# Mutations in an antibody Fv modelled against an OmpA family protein

## The covered surface

The binder, an antibody Fv, covered a patch of helix, strand and loop on an OmpA family protein from Rhodospirillales, where hydrophobic side chains lay between arginines. All structures and binding outcomes described here were predicted by computation, and none was measured in a laboratory.

Target sequence: MRLSRRPFLALAGAGLLAACEQQTQPATGMLPPEASVVLRATFAFNSYRLPPGSDAELDALAQAMSSGPQLQLAQFDINGHTDVVGRLGYNMGLSMLRAGAVVDALVSRGVIATRLRPQGFGPLQLLDPANPRSGVNRRVEVVARYA

Starting design: VH: QVQLVQSGAEVKKPGSSVKVSCKASGYTFTSYFMHWVRQAPGQGLEWIGYIYPADGVTEYNQKFKDKATITADESTNTAYMELSSLRSEDTAVYYCARTKKALDYWGQGTLVTVSS VL: DIQMTQSPSTLSASVGDRVTITCSASSSVPFVHWYQQKPGKAPKLLIYTVDNLESGVPARFSGSGSGTEFTLTISSLQPDDFATYYCHQFSDDSITFGQGTKVEVK

Predicted complex (target, then binder):
């Protein structure tokens, strides 16, 4: 059985490497219909402030979005997430604030705001469900959409 | 295929308690929030609370925090809601529902009737 | 608690009509979800996070809005669409549903 779950991609230099398995497209030389990256900078507990050290990753992402051969025509979902600690409704709002922080950082780096859609998922889509309180869940995921 | 199968209808006297079950299949039970929602006859939907089964974390609507107790049994993939000190106003259909992005799968509902 | 007020409470419509249901929050919410319920059945998710169509839901359904005002639209009403519709929100203040909008045959 072919698994359709897309793998996460790490940003490298000026480009997002698109290798997605959620709905794997077998077309040789074509980008998958959707690509995603989890920003490596993790959020502190109960915070939407971007940590120091995230600037290099955001610089690279913004450059790839603006002029990169794979991303310059894409739209982006900016998906905020939390761990399971705390009230569900609070975490929905916090995850939206995290997404907003990344949107603001990308816009300040020249990305056109209408290409970016912030969304908050709170604790509903954990990166590591086996460790629901882990800080790896406190993240922003950037998902490219084409057409 | 995701399924949520609830226990059967209950008729209860005022002052008693009832425990409704919701057996999940077709997904990893411990990885998703399970909510309870009620609907009184002819009325809208009212959120009661949830559990995250892997961690046992719960949250309740303040209206129900002294009325409802939500638990889960990971070994049987079953969520439970116990209602105590039943009154006629507690007559309703009670639903369990899973959250992935919203309440995407619902149980069939359990009618609890409270009458003397 | 944040009150979610749907308008109208009841709507009479014919097959082929464009139907619009609004959901007004008493204070800003991050987003809403929309559910359809037919008599004797559990609710069914239609739209999540304002404007994302759930799998298997016909394309005639759409959602929009932000802040305190959200809308569900059915572009061309079909016989299967006569039902009650609910909006739903998760916020720090509360988790609440709208009171429902019944869409019935004119």
């Amino acid at each position: 059985m072919r698994l359709s779950r897309r793998p996460f991609l790490a940003l490298a230099g000026a480009g997002l490497l698109a290798a997605c398995e959620q709905q794997t497209q077998p077309a040789t030389g074509m980008l998958p219909p959707e690509a995603s990256v989890v920003l490596r900078a993790t959020f502190a507990f109960n915070s939407y402030r971007l940590p120091p050290g995230s600037d290099a990753e955001l610089d690279a992402l913004a450059q790839a979005m603006s002029s990169g051969p794979q991303l310059q025509l894409a739209q982006f979902d900016i998906n905020g997430h939390t761990d399971v600690v705390g009230r569900l409704g609070y975490n929905m709002g916090l995850s939206m604030l995290r997404a907003g922080a990344v949107v603001d950082a990308l816009v300040s780096r020249g990305v056109i705001a209408t290409r970016l859609r912030p969304q908050g998922f709170g604790p509903l889509q954990l990166l590591d469900p086996a460790n629901p309180r882990s800080g790896v869940n406190r993240r922003v995921e950037v998902v490219a959409r084409y057409a | 295929q995701v399924q949520l199968v609830q226990s059967g209808a209950e008729v209860k006297k005022p002052g008693s308690s009832v425990k409704v079950s919701c057996k999940a299949s077709g997904y990893t039970f411990t990885s998703y929030f399970m909510h309870w929602v009620r609907q009184a006859p002819g009325q809208g939907l009212e959120w009661i609370g949830y559990i995250y089964p892997a961690d046992g974390v719960t949250e309740y609507n303040q209206k129900f925090k002294d009325k409802a107790t939500i638990t889960a049994d990971e070994s049987t993939n079953t969520a439970y809601m116990e209602l105590s000190s039943l009154r006629s106003e507690d007559t309703a259909v009670y639903y369990c529902a899973r959250t992935k992005k919203a309440l995407d799968y619902w149980g069939q509902g359990t009618l609890v009737t409270v009458s003397s | 608690d944040i009150q979610m007020t749907q308008s109208p409470s009841t709507l009479s419509a014919s097959v082929g009509d464009r139907v619009t249901i609004t959901c007004s929050a008493s204070s800003s919410v991050p987003f809403v979800h929309w559910y359809q319920q037919k008599p004797g059945k559990a609710p069914k998710l239609l739209i999540y996070t304002v404007d994302n169509l759930e799998s298997g839901v016909p394309a005639r359904f759409s959602g929009s809005g932000s802040g305190t005002e959200f809308t569900l639209t059915i572009s061309s009403l079909q016989p299967d669409d006569f039902a009650t519709y609910y909006c739903h929100q998760f916020s720090d203040d509360s988790i609440t549903f709208g009171q429902g909008t019944k869409v019935e045959v004119k």

Residues were numbered sequentially along each chain, and binder positions carry the prefix VH or VL. The starting design served as the first lead, and each design was made from the current lead and compared with it.

## CDR-H3 and neighbouring loop contacts

VH K101R was, by prediction, a large loss for binding. The CDR-H3 lysine had only grazed target L124 and Q125, and with arginine no reliable complex was obtained. The charge was conserved, and such faint contacts did not explain the result.

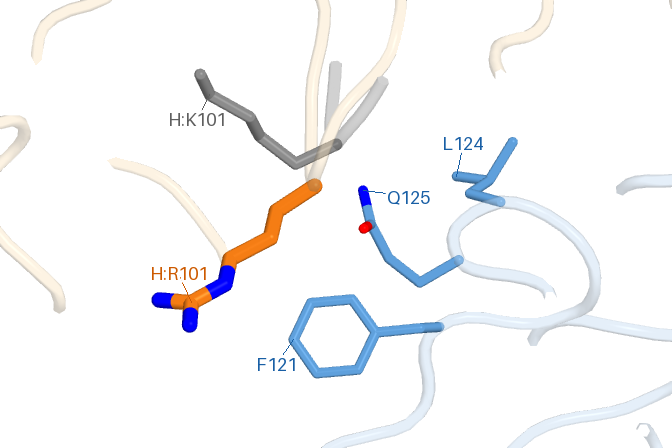
VH K101R near target F121, L124 and Q125, with the old side chain gray, the new one orange and target residues blue. The close-ups each come from a single predicted structure, whose polar contacts are dashed; the discussion ignores those that don't recur across predictions.

The paired mutations VH F33L and VL D92G sharply reduced predicted affinity. VH F33 had rested against target V84, P123 and L124, while VL D92 had made backbone hydrogen bonds with target R87 and G89 and lain against Y90. The variant could not be placed reliably. Either a smaller hydrophobic surface or a more flexible CDR-L3 might have been responsible.

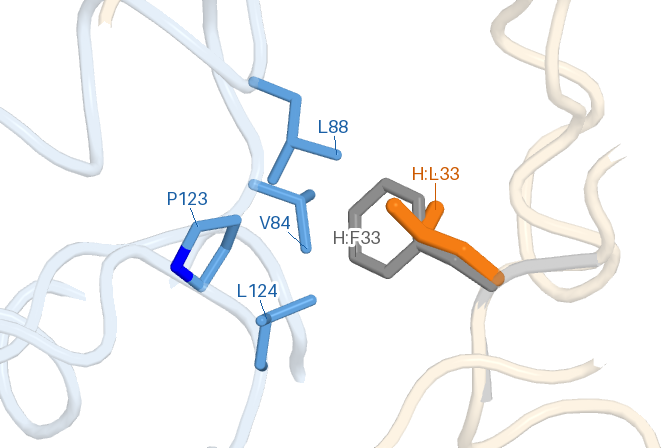
VH F33L with target V84, L88, P123 and L124, the variant laid onto the earlier design's pose.

Against the target, the variant combining VH E59Y, VH K101T and VL N52D performed far worse in the model than the current lead. Its binding geometry was uncertain. VH E59 had formed a salt bridge with target R87, and VL N52 a hydrogen bond with target R117. Tyrosine could not supply the charge for that bridge, although no single mutation could be blamed.

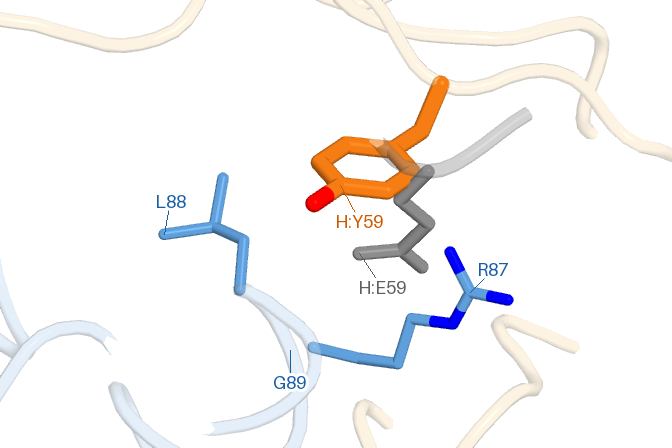
VH E59Y beside target R87, L88 and G89.

VH K100L rendered the binder far less potent in the prediction. Like its neighbour, this lysine had only brushed target L124 and Q125, yet leucine left no well-defined complex. The contacts offered no explanation.

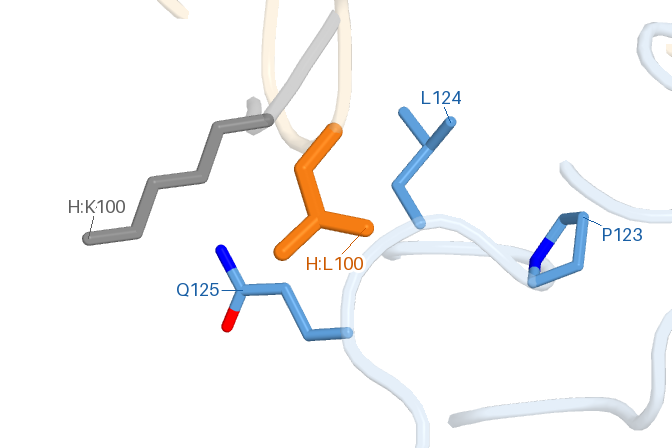
VH K100L with target P123, L124 and Q125, the variant superposed on the earlier design's pose.

VH E59D and VL D92E, when placed in the current lead, shifted computed binding unfavorably. The shorter VH D59 kept the salt bridge to target R87. The longer VL E92 retained the backbone bond to target G89 but lost R87 and Y90. Elsewhere, VL F90 reached target L124 and VL N52 released R117. Both charges were preserved, which suggested that side-chain length mattered at one or both sites.

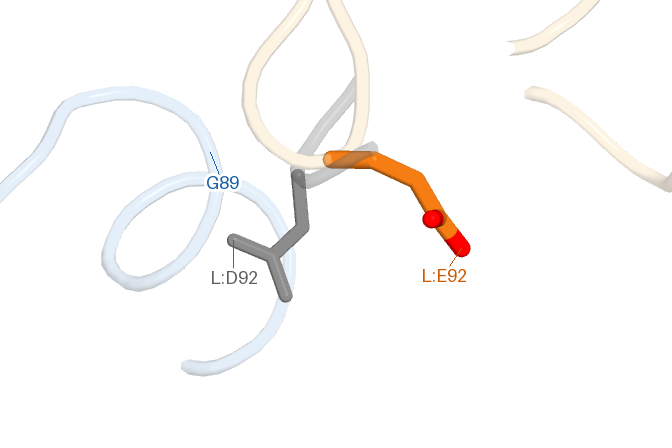
VL D92E beside target G89, with the old binder laid onto the new pose.

## Around target L88

With VH F33Y and VH V57Y, the binder was expected to bind more tightly, and this design became the current lead. VH Y33 kept target P123 and L124 and exchanged V84 for L88. VH V57 had scarcely reached target R133, whereas tyrosine lay against G86, a residue with no side chain to obstruct a ring. Added packing plausibly outweighed the loss of the VH E59 bond to the target L88 backbone, but the two tyrosines were not tested separately.

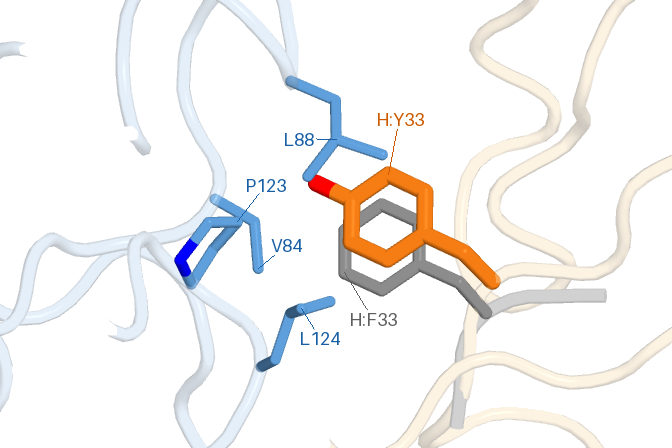
VH F33Y among target V84, L88, P123 and L124.

VL S91K amounted to a large predicted loss for binding. The CDR-L3 serine had lightly touched target G89 and Y90, and the lysine variant had no dependable placement. A long, charged side chain may have fitted poorly so close to the helix.

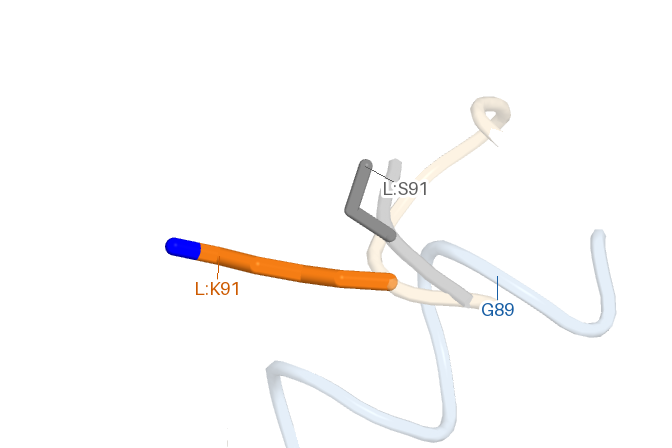
VL S91K next to target G89.

The VH Y50L substitution enhanced predicted affinity and was carried forward. Leucine still packed against target L88, a natural aliphatic partner, but gave up the tyrosine's hydrogen bond to its backbone. VH E59 regained a bond to that backbone while losing its R87 salt bridge. VH Y57 also left target G86, and VL F90 left M92. These exchanges did not clearly account for the gain.

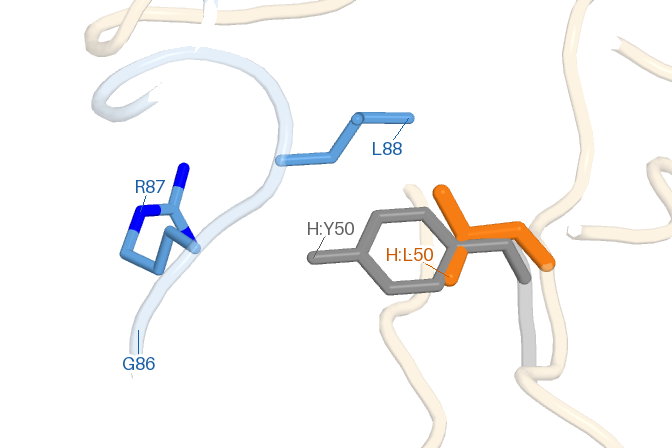
VH Y50L with target G86, R87 and L88.

The variant carrying VH Y33K, VL Y48F and VL D92E performed far worse than the current lead in the calculation. No trustworthy complex emerged. VH Y33 had covered target L88, P123 and L124, a nonpolar surface poorly suited to a charged amine. VL D92 had by then acquired a salt bridge with target R87, while the framework residue VL Y48 had only skimmed Q119. Their contributions could not be separated.

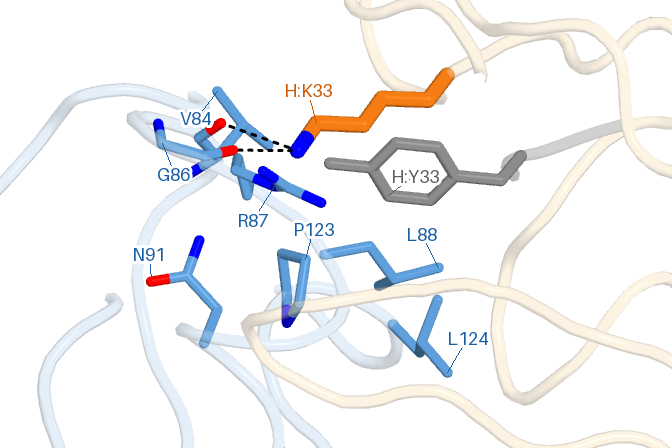
VH Y33K amid target V84, G86, R87, L88, N91, P123 and L124.

VH Y57P, VL F90M and VL D92V together made the modelled binder much less potent. Proline made no persistent contact, where tyrosine had grazed target G86 and R87. Methionine lost the packing on target L88 and only brushed M92 and L124. Valine made a backbone bond to target G89 but lost R87 and Y90, and VL N52 lost its bond to Q119. Weaker packing and the missing charge probably both contributed.

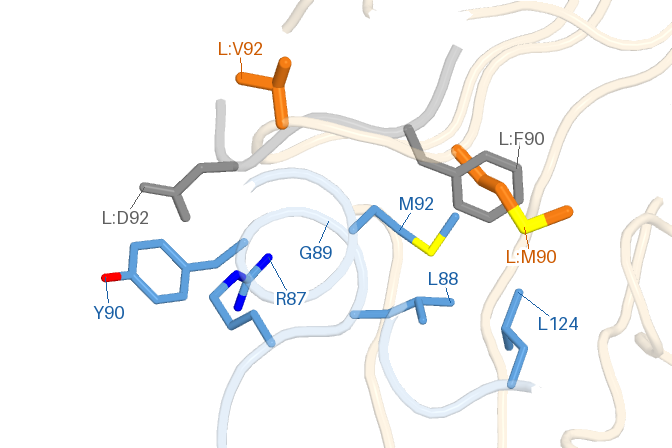
VL D92V and VL F90M with target R87, L88, G89, Y90, M92 and L124.

## Target R133 and the edge of CDR-L3

Introducing VH D55N and VL S91G into the current lead shifted predicted binding very unfavorably. The model did not settle on a credible arrangement. Neutral asparagine could not reproduce the salt bridge from VH D55 to target R133, and glycine may have loosened CDR-L3. Either could have caused the loss.

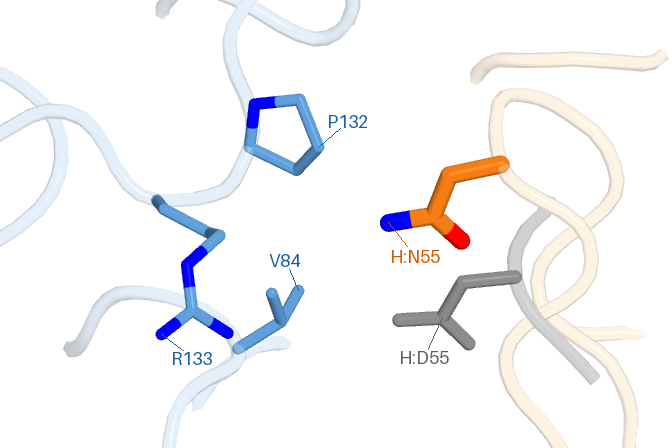
VH D55N near target V84, P132 and R133.

With VL S91N, the binder was expected to bind less tightly. Asparagine remained in marginal contact with target G89, but the adjacent VL D92 lost its salt bridge and backbone bond to target R87, and VH K100 lost a backbone bond to Q125. New contacts from VL D93 to target R87 and from VL F90 to M92 apparently did not compensate. Together with the lysine and glycine variants, this suggested that serine helped to shape the loop.

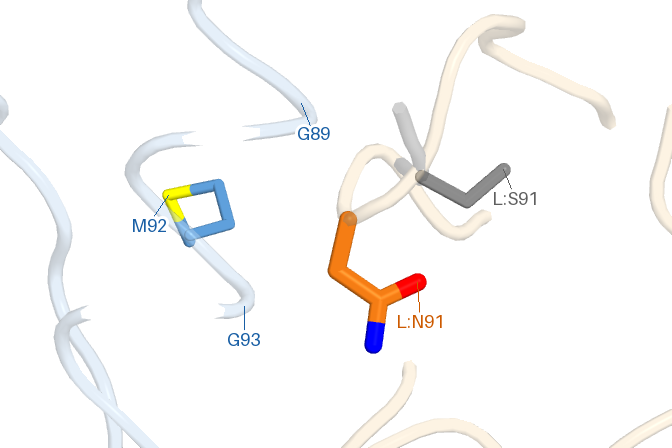
VL S91N with target G89, M92 and G93.

The combination of VH D55V and VL T49E was computed to be a large loss for binding. Valine lay against target R133 without the salt bridge. Glutamate packed against target F121, whereas threonine had only grazed Q119. The binder shifted, gaining contacts with target L124 and G89 but losing those from VH K100 to Q125, VH K101 to F121 and VL N52 to R117. The result was again consistent with a need for an acid opposite R133, without isolating it.

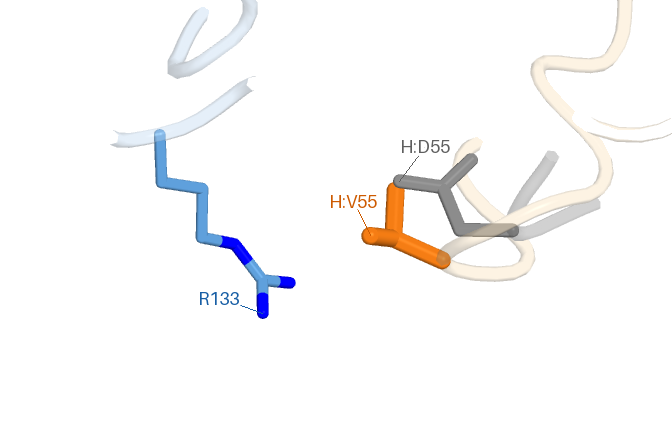
VH D55V facing target R133.

## Target M92 and the adjacent strands

The VL F90I substitution enhanced modelled affinity and gave the next lead. Phenylalanine had been packing against target L88 alone, whereas isoleucine engaged both L88 and M92. VL D92 also recovered its backbone bond with target G89. The compact, branched side chain probably let CDR-L3 sit better against the helix.

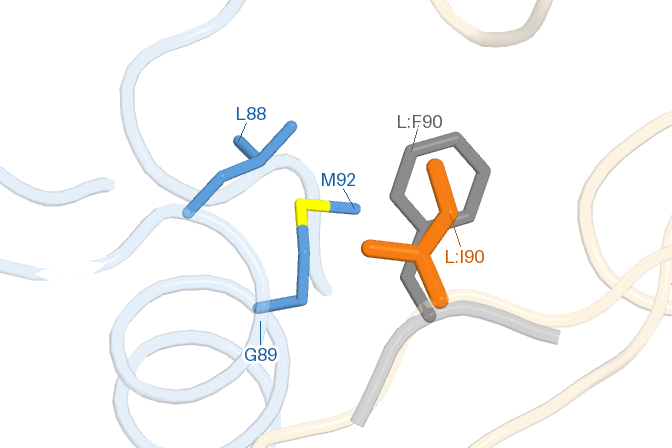
VL F90I against target L88, G89 and M92.

Against the target, the variant with VH L50Y, VL F31N and VL D51S was predicted to outperform the current lead, and it was retained. The restored VH Y50 again hydrogen-bonded to the target L88 backbone, while VH E59 traded that backbone for its R87 salt bridge. VL N31 replaced packing on target M92 and G120 with a hydrogen bond to the G120 backbone, and VL P30 took over at M92. VL S51 held target R117 through a hydrogen bond in place of a salt bridge, and VH Y52 lost target P132. Well-placed polar groups may have helped, but the gain belonged to the set and did not show that tyrosine alone was superior to leucine.

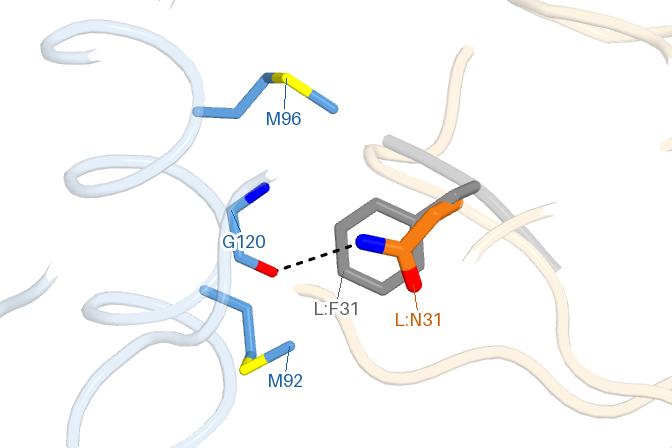
VL F31N with target M92, M96 and G120.

## The resulting interface

That design was the best overall, with a confidently modelled interface and far better predicted binding than the start. It carried VH F33Y and V57Y together with VL F31N, D51S and F90I.

Final design: VH: QVQLVQSGAEVKKPGSSVKVSCKASGYTFTSYYMHWVRQAPGQGLEWIGYIYPADGYTEYNQKFKDKATITADESTNTAYMELSSLRSEDTAVYYCARTKKALDYWGQGTLVTVSS VL: DIQMTQSPSTLSASVGDRVTITCSASSSVPNVHWYQQKPGKAPKLLIYTVSNLESGVPARFSGSGSGTEFTLTISSLQPDDFATYYCHQISDDSITFGQGTKVEVK

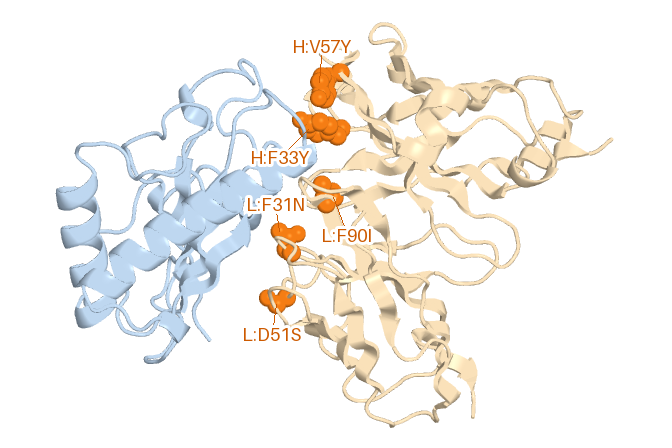
The whole final complex, with the target pale blue, the binder pale orange and side chains that differ from the start as orange spheres.

The predictions favored hydrophobic cover over target L88, M92, P123 and L124, supplied by tyrosine at VH 33, tyrosine or leucine at VH 50, and isoleucine at VL 90. They favored acids at VH 55, opposite target R133, and at VH 59 and VL 92, opposite R87, where VH Y57 also packed in the final model. Along the strands, neutral hydrogen-bonding side chains at VL 31, 51 and 52 suited target G120, R117 and Q119.

The models argued against replacing VH K100, VH K101 or VL S91, each of which tolerated a single mutation poorly despite faint contacts. On weaker evidence from combined mutations, they also disfavored leucine or lysine at VH 33, removal of the charge at VH 55 or VH 59, and departure from aspartate at VL 92.